# A nanobody against a Desulfobulbaceae acyl-CoA thioester hydrolase

The target is an acyl-CoA thioester hydrolase from unclassified Desulfobulbaceae.

Target sequence: MRTLYVDTDRSQVVYHANYLRYFEFGRAELMRAAAYPYKKIEESGYIYPIIKTELNYYSPLFYDDLMYIHTRPARIEMVKLQFDYLITRADSGEICCTGFTKHCAVNGKHIPVEIDEQTVNLWNEFPRS

Starting design, a nanobody numbered sequentially along its chain: QVQLQESGGGLVQPGGSLRLSCAASGSIENYDLLGWYRQAPGKQREQVATITSYGRTNYADSVKGRFTISRDNAKNTVYLQMNSLKPEDTAVYYCNAIGIEEGGKAYQSWGQGTQVTVSS

This is the structural model for those sequences.
């Protein structure tokens, strides 16, 4: 993913909040690659709002930098799941940001529900190194 | 932190092949990202290929279809198979490992590099 000028602030580095947008891109692409994109999840009646996030900042990203967003499925529980993230600068391999997002499964009325069965099966099928 | 040692570099003719190895002093199983980077004279270091703990790979556009990254957790070794080599692949190749501990602290280790020269 390449940064845009609009992503940068007055200091000419990526504004800290935009890393959450990069996390969203990472988890959306992970689920798409697993043939269970968020659109299909939502069509099945499940919504996964974020209930907690953490960001750890290392080297800054500048305008027009190319980044790699490494996204990993992490802890899964009855009604909650987590993604972990690692962002590196593509040219140097420097660590730019690490973090996680925790999500709760809700129905269309925004009431907590158990994680949908296909998501649970998918978490169990993600490759281990 | 593990120590990384590259090997397998050398002189090769255009169109030839080499396999680079990166031996780790300890288990690579727990590292979140393993990768190969290269630096040509007068240029900045660039990513060549990476592999995650769960097996997902990424390649620079300039090497896609020619290079393959792999890992052998039992031997604590990362490989880069380089086929159809070109003069522009001439560089020092570096192995890299990134681990993330609980609490989000990241560790990064670099090898010392191995020279690959593709003579025209």
């Amino acid at each position: 993913m390449r940064t845009l000028y609009v992503d940068t602030d007055r200091s000419q580095v990526v504004y800290h909040a935009n890393y959450l947008r990069y996390f969203e891109f990472g988890r959306a692409e992970l689920m798409r690659a697993a043939a269970y994109p968020y659109k299909k999840i939502e069509e099945s009646g499940y919504i996964y709002p974020i209930i907690k996030t953490e960001l750890n900042y290392y080297s800054p990203l500048f305008y027009d930098d190319l980044m790699y967003i490494h996204t990993r499925p992490a802890r899964i529980e009855m009604v909650k799941l987590q993604f972990d993230y690692l962002i590196t600068r593509a040219d140097s391999g420097e660590i730019c940001c690490t973090g996680f997002t925790k999500h709760c499964a809700v129905n269309g009325k925004h009431i907590p529900v158990e994680i949908d069965e296909q998501t649970v099966n998918l978490w169990n099928e993600f490759p281990r190194s | 932190q593990v120590q990384l040692q590259e090997s397998g570099g050398g002189l090769v003719q255009p169109g030839g092949s080499l396999r680079l190895s990166c031996a780790a002093s300890g288990s690579i199983e727990n590292y979140d990202l393993l990768g190969w980077y290269r630096q040509a004279p007068g240029k900045q270091r660039e990513q060549v290929a990476t592999i995650t703990s769960y097996g997902r790979t990424n390649y620079a556009d300039s090497v896609k279809g020619r290079f393959t990254i792999s890992r052998d957790n039992a031997k604590n070794t990362v490989y880069l198979q380089m086929n159809s080599l070109k003069p522009e692949d001439t560089a020092v190749y570096y192995c890299n490992a990134i681990g993330i501990e609980e609490g989000g602290k990241a560790y990064q280790s670099w090898g010392q590099g191995t020279q690959v020269t593709v003579s025209s």

The structures, contacts and rankings described here all come from computation; none has been measured at the bench.

## 1. Asp32 to serine

The first swap puts serine in place of Asp32, in the binder's CDR1 loop. It ranks about the same as the starting design, which stays the reference. Asp32 forms a salt bridge with the target's Arg72, a strand residue. Serine is neutral and cannot replace that bridge, and it makes only slight contact with Arg72 and Leu86 of the target. The even result suggests that the charge pair adds little in this version of the interface.

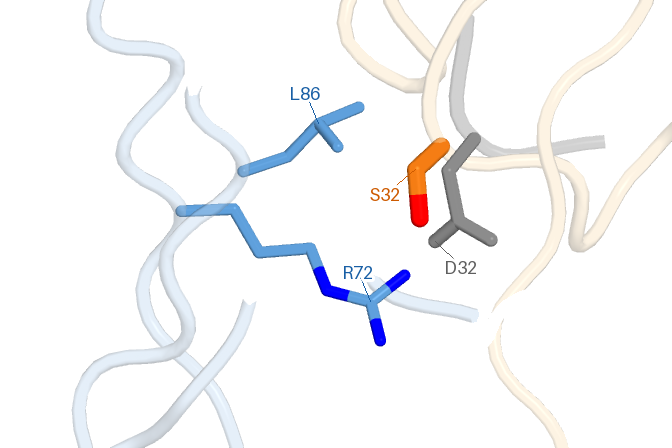
Serine in place of Asp32, with target residues Arg72 and Leu86; the old side chain is gray, the new one orange and the target blue. Here and below, any dashes link polar atoms that lie close in one sampled model; the description keeps to bonds found in a majority of the models.

## 2. Asn58, Ile98 and Ala106 together

This round combines tryptophan in place of Asn58 (CDR2), leucine in place of Ile98 and serine in place of Ala106 (both CDR3). The trio ranks worse, and the reference is kept. In the reference, Asn58 has no steady partner, Ile98 packs against the target's Leu86 and Ile95, and Ala106 sits against Tyr58 and Ile95, with a backbone hydrogen bond to Tyr58. The model cannot place the variant reliably, so its new contacts are unknown. Polar serine may suit the greasy spot beside Ile95 less well, but the loss cannot be assigned to any one swap.

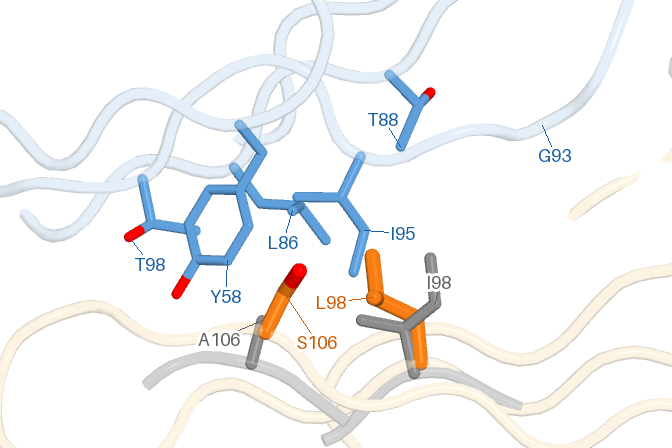
Leucine in place of Ile98 and serine in place of Ala106, laid onto the earlier design's pose, near target residues Tyr58, Leu86 and Ile95.

## 3. Ala106 to isoleucine

Here isoleucine takes the place of Ala106 in CDR3. The change is predicted to be harmful and is not carried forward. Ala106 is a small residue lying against the target's Tyr58 and Ile95. Isoleucine is also nonpolar, so polarity is not the obvious problem; its extra bulk may be. No dependable pose emerges for the variant, which leaves that explanation tentative.

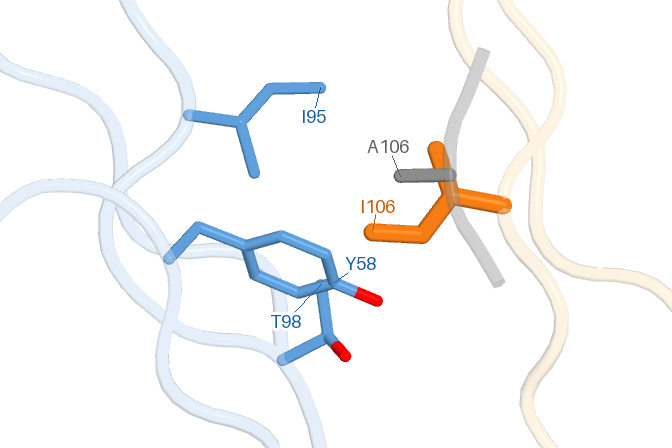
Isoleucine in place of Ala106, with target residues Tyr58, Ile95 and Thr98.

## 4. Glu29, Ile100 and Gln108 together

Three swaps are made at once: serine in place of Glu29 (CDR1), threonine in place of Ile100 and isoleucine in place of Gln108 (both CDR3). Together they are expected to make a weaker binder, and the reference stands. Glu29 only grazes the target's Ser129. Ile100 packs on Leu86 and Thr98, while the Gln108 side chain hydrogen-bonds to the backbone of Gly93 and packs on Ile95. Isoleucine cannot make that side-chain hydrogen bond, which may contribute to the loss. The variant's own pose is too uncertain to read, and the three effects cannot be separated.

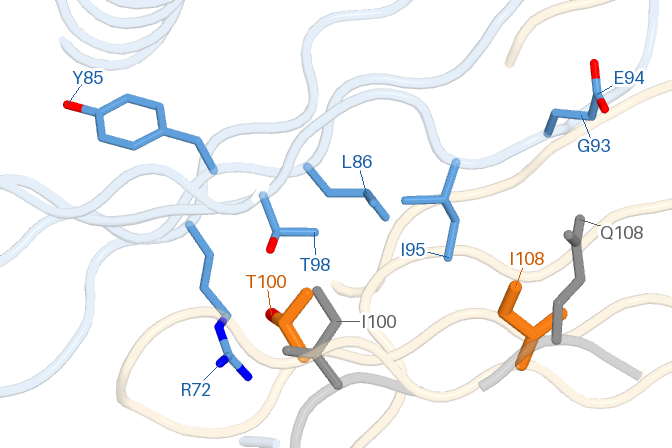
Threonine in place of Ile100 and isoleucine in place of Gln108, with target residues including Leu86, Gly93, Ile95 and Thr98.

## 5. Tyr31, Ile100 and Gly104 together

The next set is isoleucine in place of Tyr31 (CDR1), methionine in place of Ile100 and proline in place of Gly104 (both CDR3). It ranks better and becomes the new reference. Tyr31 had no steady contact; Ile31 gains a backbone hydrogen bond to the target's Ser129. Met100 reaches Arg72, Asp84, Tyr85 and Leu86, where Ile100 packed on Leu86 and Thr98. Pro104 gives up glycine's backbone hydrogen bonds to Tyr58 and Thr98 but packs on Asp84, Gly99 and Phe100. Added side-chain contact in CDR3 may outweigh the lost hydrogen bonds, though the share owed to each swap is unknown.

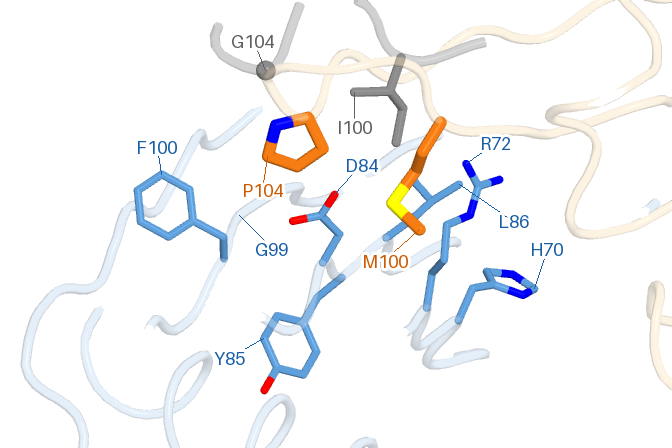
Methionine in place of Ile100 and proline in place of Gly104, with target residues including Arg72, Asp84, Leu86 and Phe100.

## 6. Leu33 to tryptophan

Tryptophan in place of Leu33, in CDR1, is a predicted loss, so the reference does not change. Leu33 packs on the target's His70. Tryptophan is aromatic and much larger, and the space that holds leucine may not accommodate it. The model offers no trustworthy position for the new side chain, so a clash is only a guess.

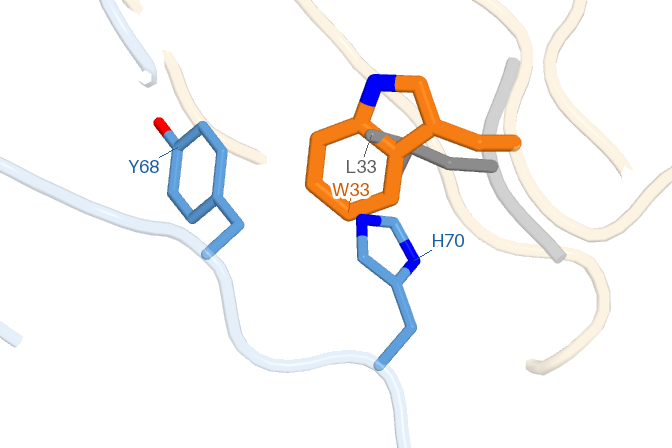
Tryptophan in place of Leu33, with target residues Tyr68 and His70.

## 7. Thr50, Ile98 and Met100 together

This round places tryptophan at Thr50 (CDR2), valine at Ile98 and tyrosine at Met100 (both CDR3). The combination ranks worse and is set aside. Thr50 merely brushes the target's Tyr68, whereas Ile98 packs on Leu86 and Thr88. Met100 makes broad contact from Arg72 to Leu86, plus a backbone hydrogen bond to Arg72. Valine is smaller than isoleucine and may fill its site less fully. With no reliable variant pose and three swaps together, the cause stays open.

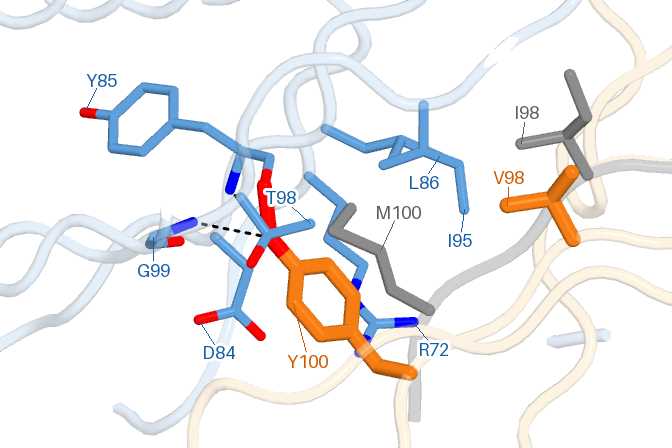
Tyrosine in place of Met100 and valine in place of Ile98, with target residues including Arg72, Tyr85, Leu86 and Ile95.

## 8. Asp32, Thr50 and Tyr107 together

Glutamine replaces Asp32 (CDR1), asparagine replaces Thr50 (CDR2) and proline replaces Tyr107 (CDR3). As a group these swaps are predicted to diminish binding greatly, and the reference remains. Thr50 and Tyr107 have only marginal contact, with the target's Tyr68 and Ile95 respectively. Asp32 holds the salt bridge with Arg72, which uncharged glutamine cannot form. That loss may contribute, but Asp32 to serine cost little in the starting design, so it need not explain so large a drop. The variant's pose is unresolved.

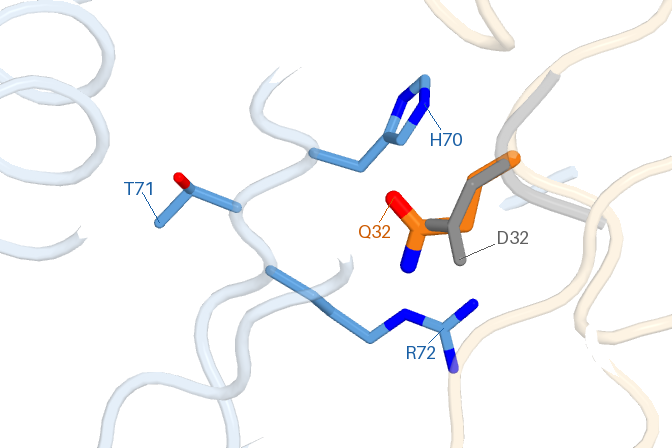
Glutamine in place of Asp32, laid onto the earlier design's pose, with target residues His70, Thr71 and Arg72.

## 9. Asn30 to tyrosine

Tyrosine in place of Asn30, in CDR1, is predicted to be harmless: it ranks level with the reference, which is retained. Asn30 contributes a backbone hydrogen bond to the target's Arg72, and Tyr30 keeps it. Because that bond comes from the binder's backbone, it can survive a change of side chain, which may be why the ranking barely moves.

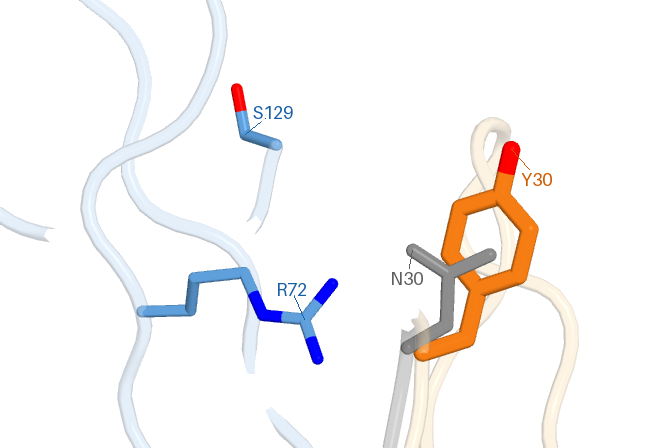
Tyrosine in place of Asn30, with target residues Arg72 and Ser129.

## 10. Ser53, Tyr54 and Met100 together

The swaps are alanine in place of Ser53, lysine in place of Tyr54 (both CDR2) and isoleucine in place of Met100 (CDR3). The result ranks far worse, leaving the reference untouched. Ser53 lies at the edge of the target's Ser129, Tyr54 packs on Pro127, and Met100 covers Arg72, Asp84, Tyr85 and Leu86. Lysine exchanges an aromatic ring for a positive charge, a less natural partner for proline. That may be part of the loss, but the variant has no clear pose and the swaps are not tested apart.

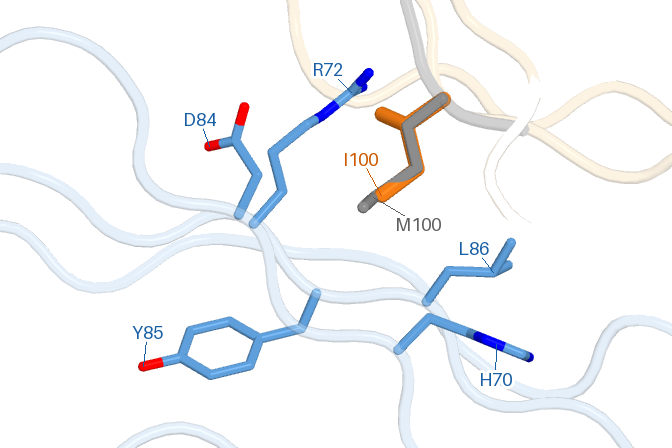
Isoleucine in place of Met100, with target residues including Arg72, Asp84, Tyr85 and Leu86.

## 11. Ala106 to proline

Proline now takes the place of Ala106 in CDR3. This is a predicted gain, and the variant becomes the reference. Ala106 packs only on the target's Ile95 at this stage; Pro106 packs on Tyr58, Ile95 and Thr98. Elsewhere, the binder's Tyr37 gains a hydrogen bond to the backbone of Ala90, while Ile31 loses its backbone bond to Ser129. Proline is compact and nonpolar, and it seems to add contact here without the bulk of isoleucine.

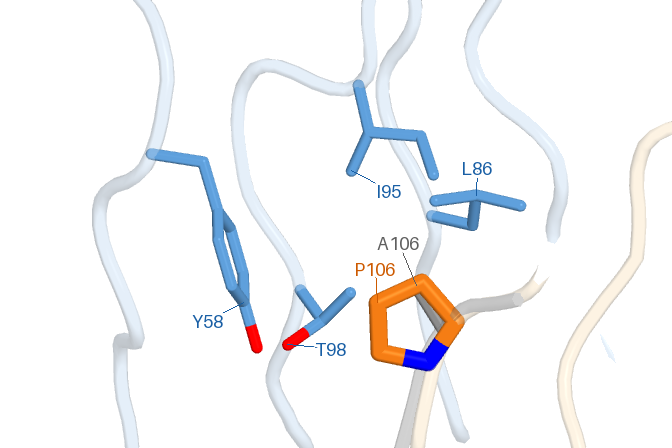
Proline in place of Ala106, with target residues Tyr58, Leu86, Ile95 and Thr98.

## 12. Asn30 to glycine

Glycine in place of Asn30 ranks better and is carried forward as the reference. The backbone hydrogen bond from position 30 to the target's Arg72 remains, but the asparagine side chain's own bond to Arg72 disappears. Tyr37 also loses its hydrogen bond to the backbone of Ala90. With contacts lost and none gained, the modelled interface does not explain the improvement.

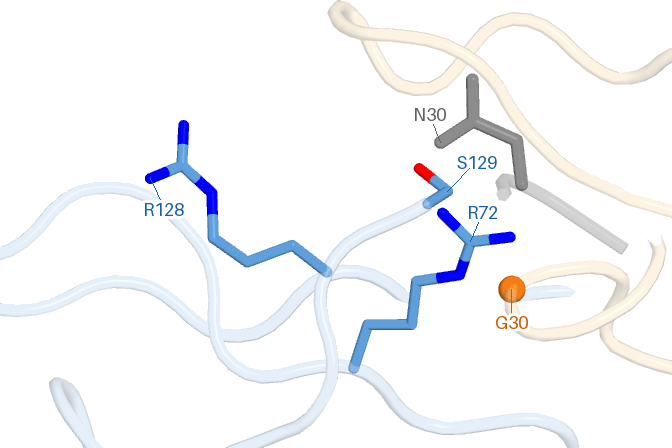
Glycine in place of Asn30, with target residues Arg72, Arg128 and Ser129.

## 13. Tyr54, Ile98 and Gln108 together

Serine replaces Tyr54 (CDR2), leucine replaces Ile98 and glycine replaces Gln108 (both CDR3). This set is expected to be a much weaker binder, so the reference holds. Tyr54 has no steady contact at this point, Ile98 packs on the target's Thr88 and Gly93, and the Gln108 side chain hydrogen-bonds to the backbone of Gly93. Glycine has no side chain with which to make that bond, a likely but unproven part of the loss. The model does not settle on a pose.

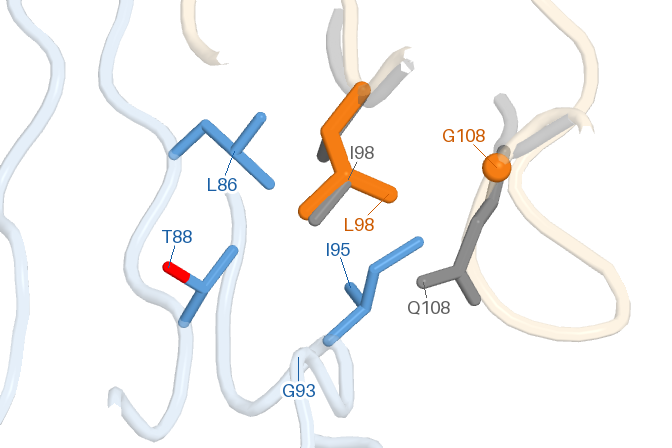
Leucine in place of Ile98 and glycine in place of Gln108, laid onto the earlier design's pose, with target residues Leu86, Thr88, Gly93 and Ile95.

## 14. Pro106 to tyrosine

Tyrosine in place of Pro106 is predicted to be strongly harmful, and it is not kept. The new residue touches the same target residues as proline: Tyr58, Ile95 and Thr98. The differences lie nearby, where Ile98 loses its packing on Thr88 and Gly93, and Pro104 its packing on Asp84. The larger tyrosine may disturb its CDR3 neighbors even while keeping its own contacts.

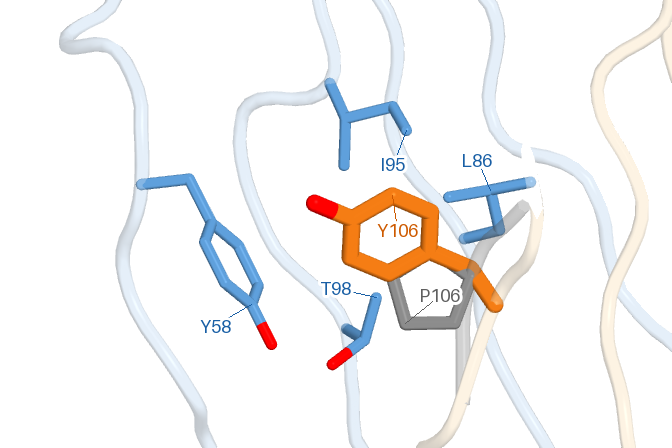
Tyrosine in place of Pro106, with target residues Tyr58, Leu86, Ile95 and Thr98.

## 15. Asp32, Leu34 and Pro104 together

Methionine is placed at both Asp32 and Leu34 (CDR1), and glycine at Pro104 (CDR3). The trio ranks far worse; the reference stays. Met32 packs on the target's His70, Arg72 and Leu86 but, being uncharged, loses the salt bridge with Arg72. Position 34 has no steady contact before or after. Gly104 barely meets Thr98, whereas Pro104 packed on Asp84, Gly99 and Phe100. Losing both the charge pair and the proline surface plausibly hurts, in proportions that remain unknown.

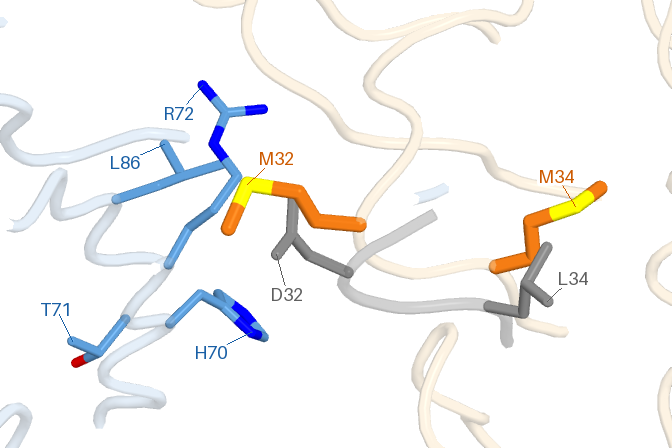
Methionine in place of Asp32 and Leu34, with target residues His70, Thr71, Arg72 and Leu86.

## 16. Asp32, Pro104 and Pro106 together

Tyrosine stands in for Asp32 (CDR1), glutamine for Pro104 and tyrosine for Pro106 (both CDR3). A large predicted loss follows, and the reference is unchanged. The swaps remove the Asp32 charge that pairs with the target's Arg72, and both prolines: Pro104 against Asp84, Gly99 and Phe100, and Pro106 against Tyr58, Ile95 and Thr98. Tyrosine at 106 is already harmful alone, so it may account for much of the drop. The variant's pose is not dependable.

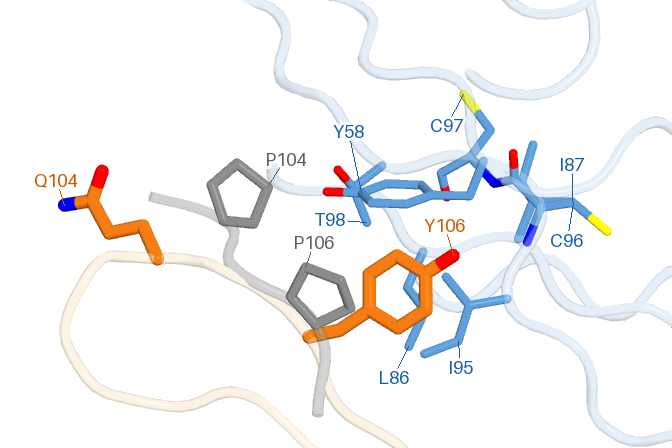
Glutamine in place of Pro104 and tyrosine in place of Pro106, laid onto the earlier design's pose, with target residues including Tyr58, Ile95 and Thr98.

## 17. Glu29, Gly30 and Gly99 together

Phenylalanine replaces Glu29, valine replaces Gly30 (both CDR1) and leucine replaces Gly99 (CDR3). The combination is predicted to boost binding and becomes the reference. Phe29 packs on the target's Ser129, where Glu29 had no steady contact. Val30 gives up the backbone bond to Arg72 and lightly touches Arg128 and Ser129; Leu99 also touches Ser129. Nearby, Tyr54 gains Phe126, and Ile98 shifts from Thr88 to Leu86 and Ile95. More nonpolar surface may help at this edge, but no single swap can claim the gain.

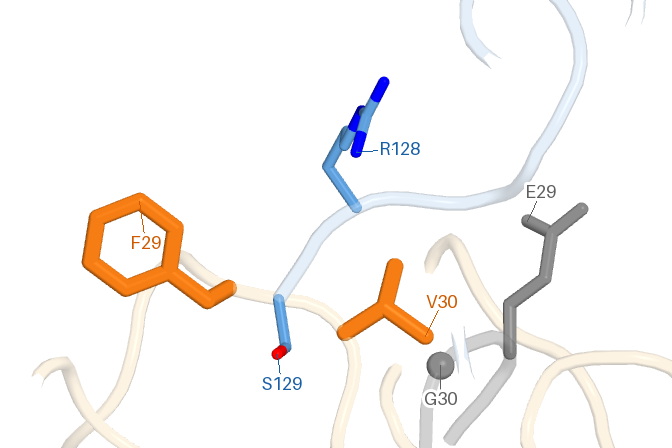
Valine in place of Gly30 and phenylalanine in place of Glu29, with target residues Arg128 and Ser129.

## 18. Asp32 to serine, in the newer design

Serine again takes the place of Asp32, now in the round 17 design. This time it ranks worse, and the reference is retained. Asp32 has the salt bridge with the target's Arg72 and a hydrogen bond to Ser129. Ser32 instead packs on His70 and makes a backbone hydrogen bond to it. Tyr37 and Gln47 also rearrange their contacts. Loss of the charge pair is a reasonable explanation, and the even result in round 1 suggests that its value depends on the surrounding design.

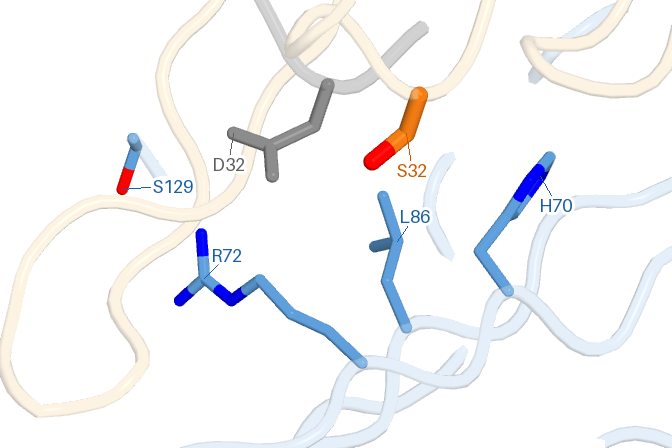
Serine in place of Asp32, with target residues His70, Arg72, Leu86 and Ser129.

## The final design

The best design overall is the one from round 17. It ranks far better than the start, with moderate confidence in its modelled interface. It carries Phe29, Val30, Ile31, Leu99, Met100, Pro104 and Pro106.

Final sequence: QVQLQESGGGLVQPGGSLRLSCAASGSIFVIDLLGWYRQAPGKQREQVATITSYGRTNYADSVKGRFTISRDNAKNTVYLQMNSLKPEDTAVYYCNAILMEEGPKPYQSWGQGTQVTVSS

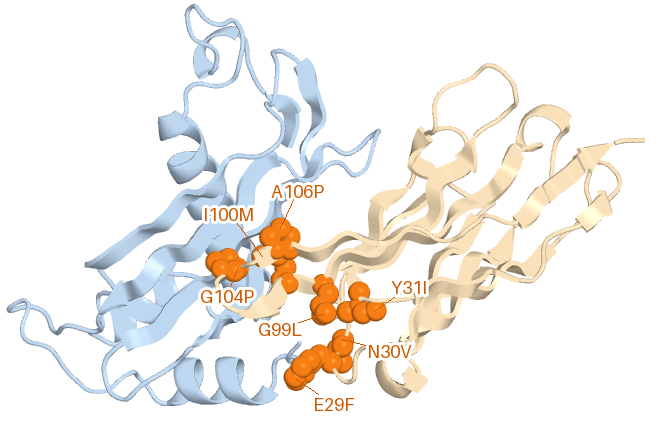
The whole final complex, with the target pale blue, the binder pale orange and the side chains that differ from the start shown as orange spheres.

## What this target wants from a binder

The predictions favor a compact, mostly nonpolar CDR3 surface against the target's Tyr58, Leu86, Ile95 and Thr98. Position 106 gives the clearest lesson: proline improves on alanine, while isoleucine and tyrosine, each tested alone, rank worse. Proline at 104 appears in a successful combination, and both sets that remove it fail badly, though always alongside other swaps. Ile98 and Met100 are best kept on similarly shared evidence. Gln108 offers a polar side chain to the backbone of Gly93, and both sets that remove it rank worse.

In CDR1, an acidic residue at 32 suits the target's Arg72, but its value depends on context: serine is neutral early and harmful later. Leucine at 33 is favored over bulky tryptophan beside His70. Position 30 is tolerant, accepting tyrosine without change and glycine with a gain; valine there, with phenylalanine at 29 and leucine at 99, belongs to a successful set near Ser129.

The main things to avoid are oversized side chains at 33 and 106, and loss of the negative charge at 32 once the rest of the interface has been improved.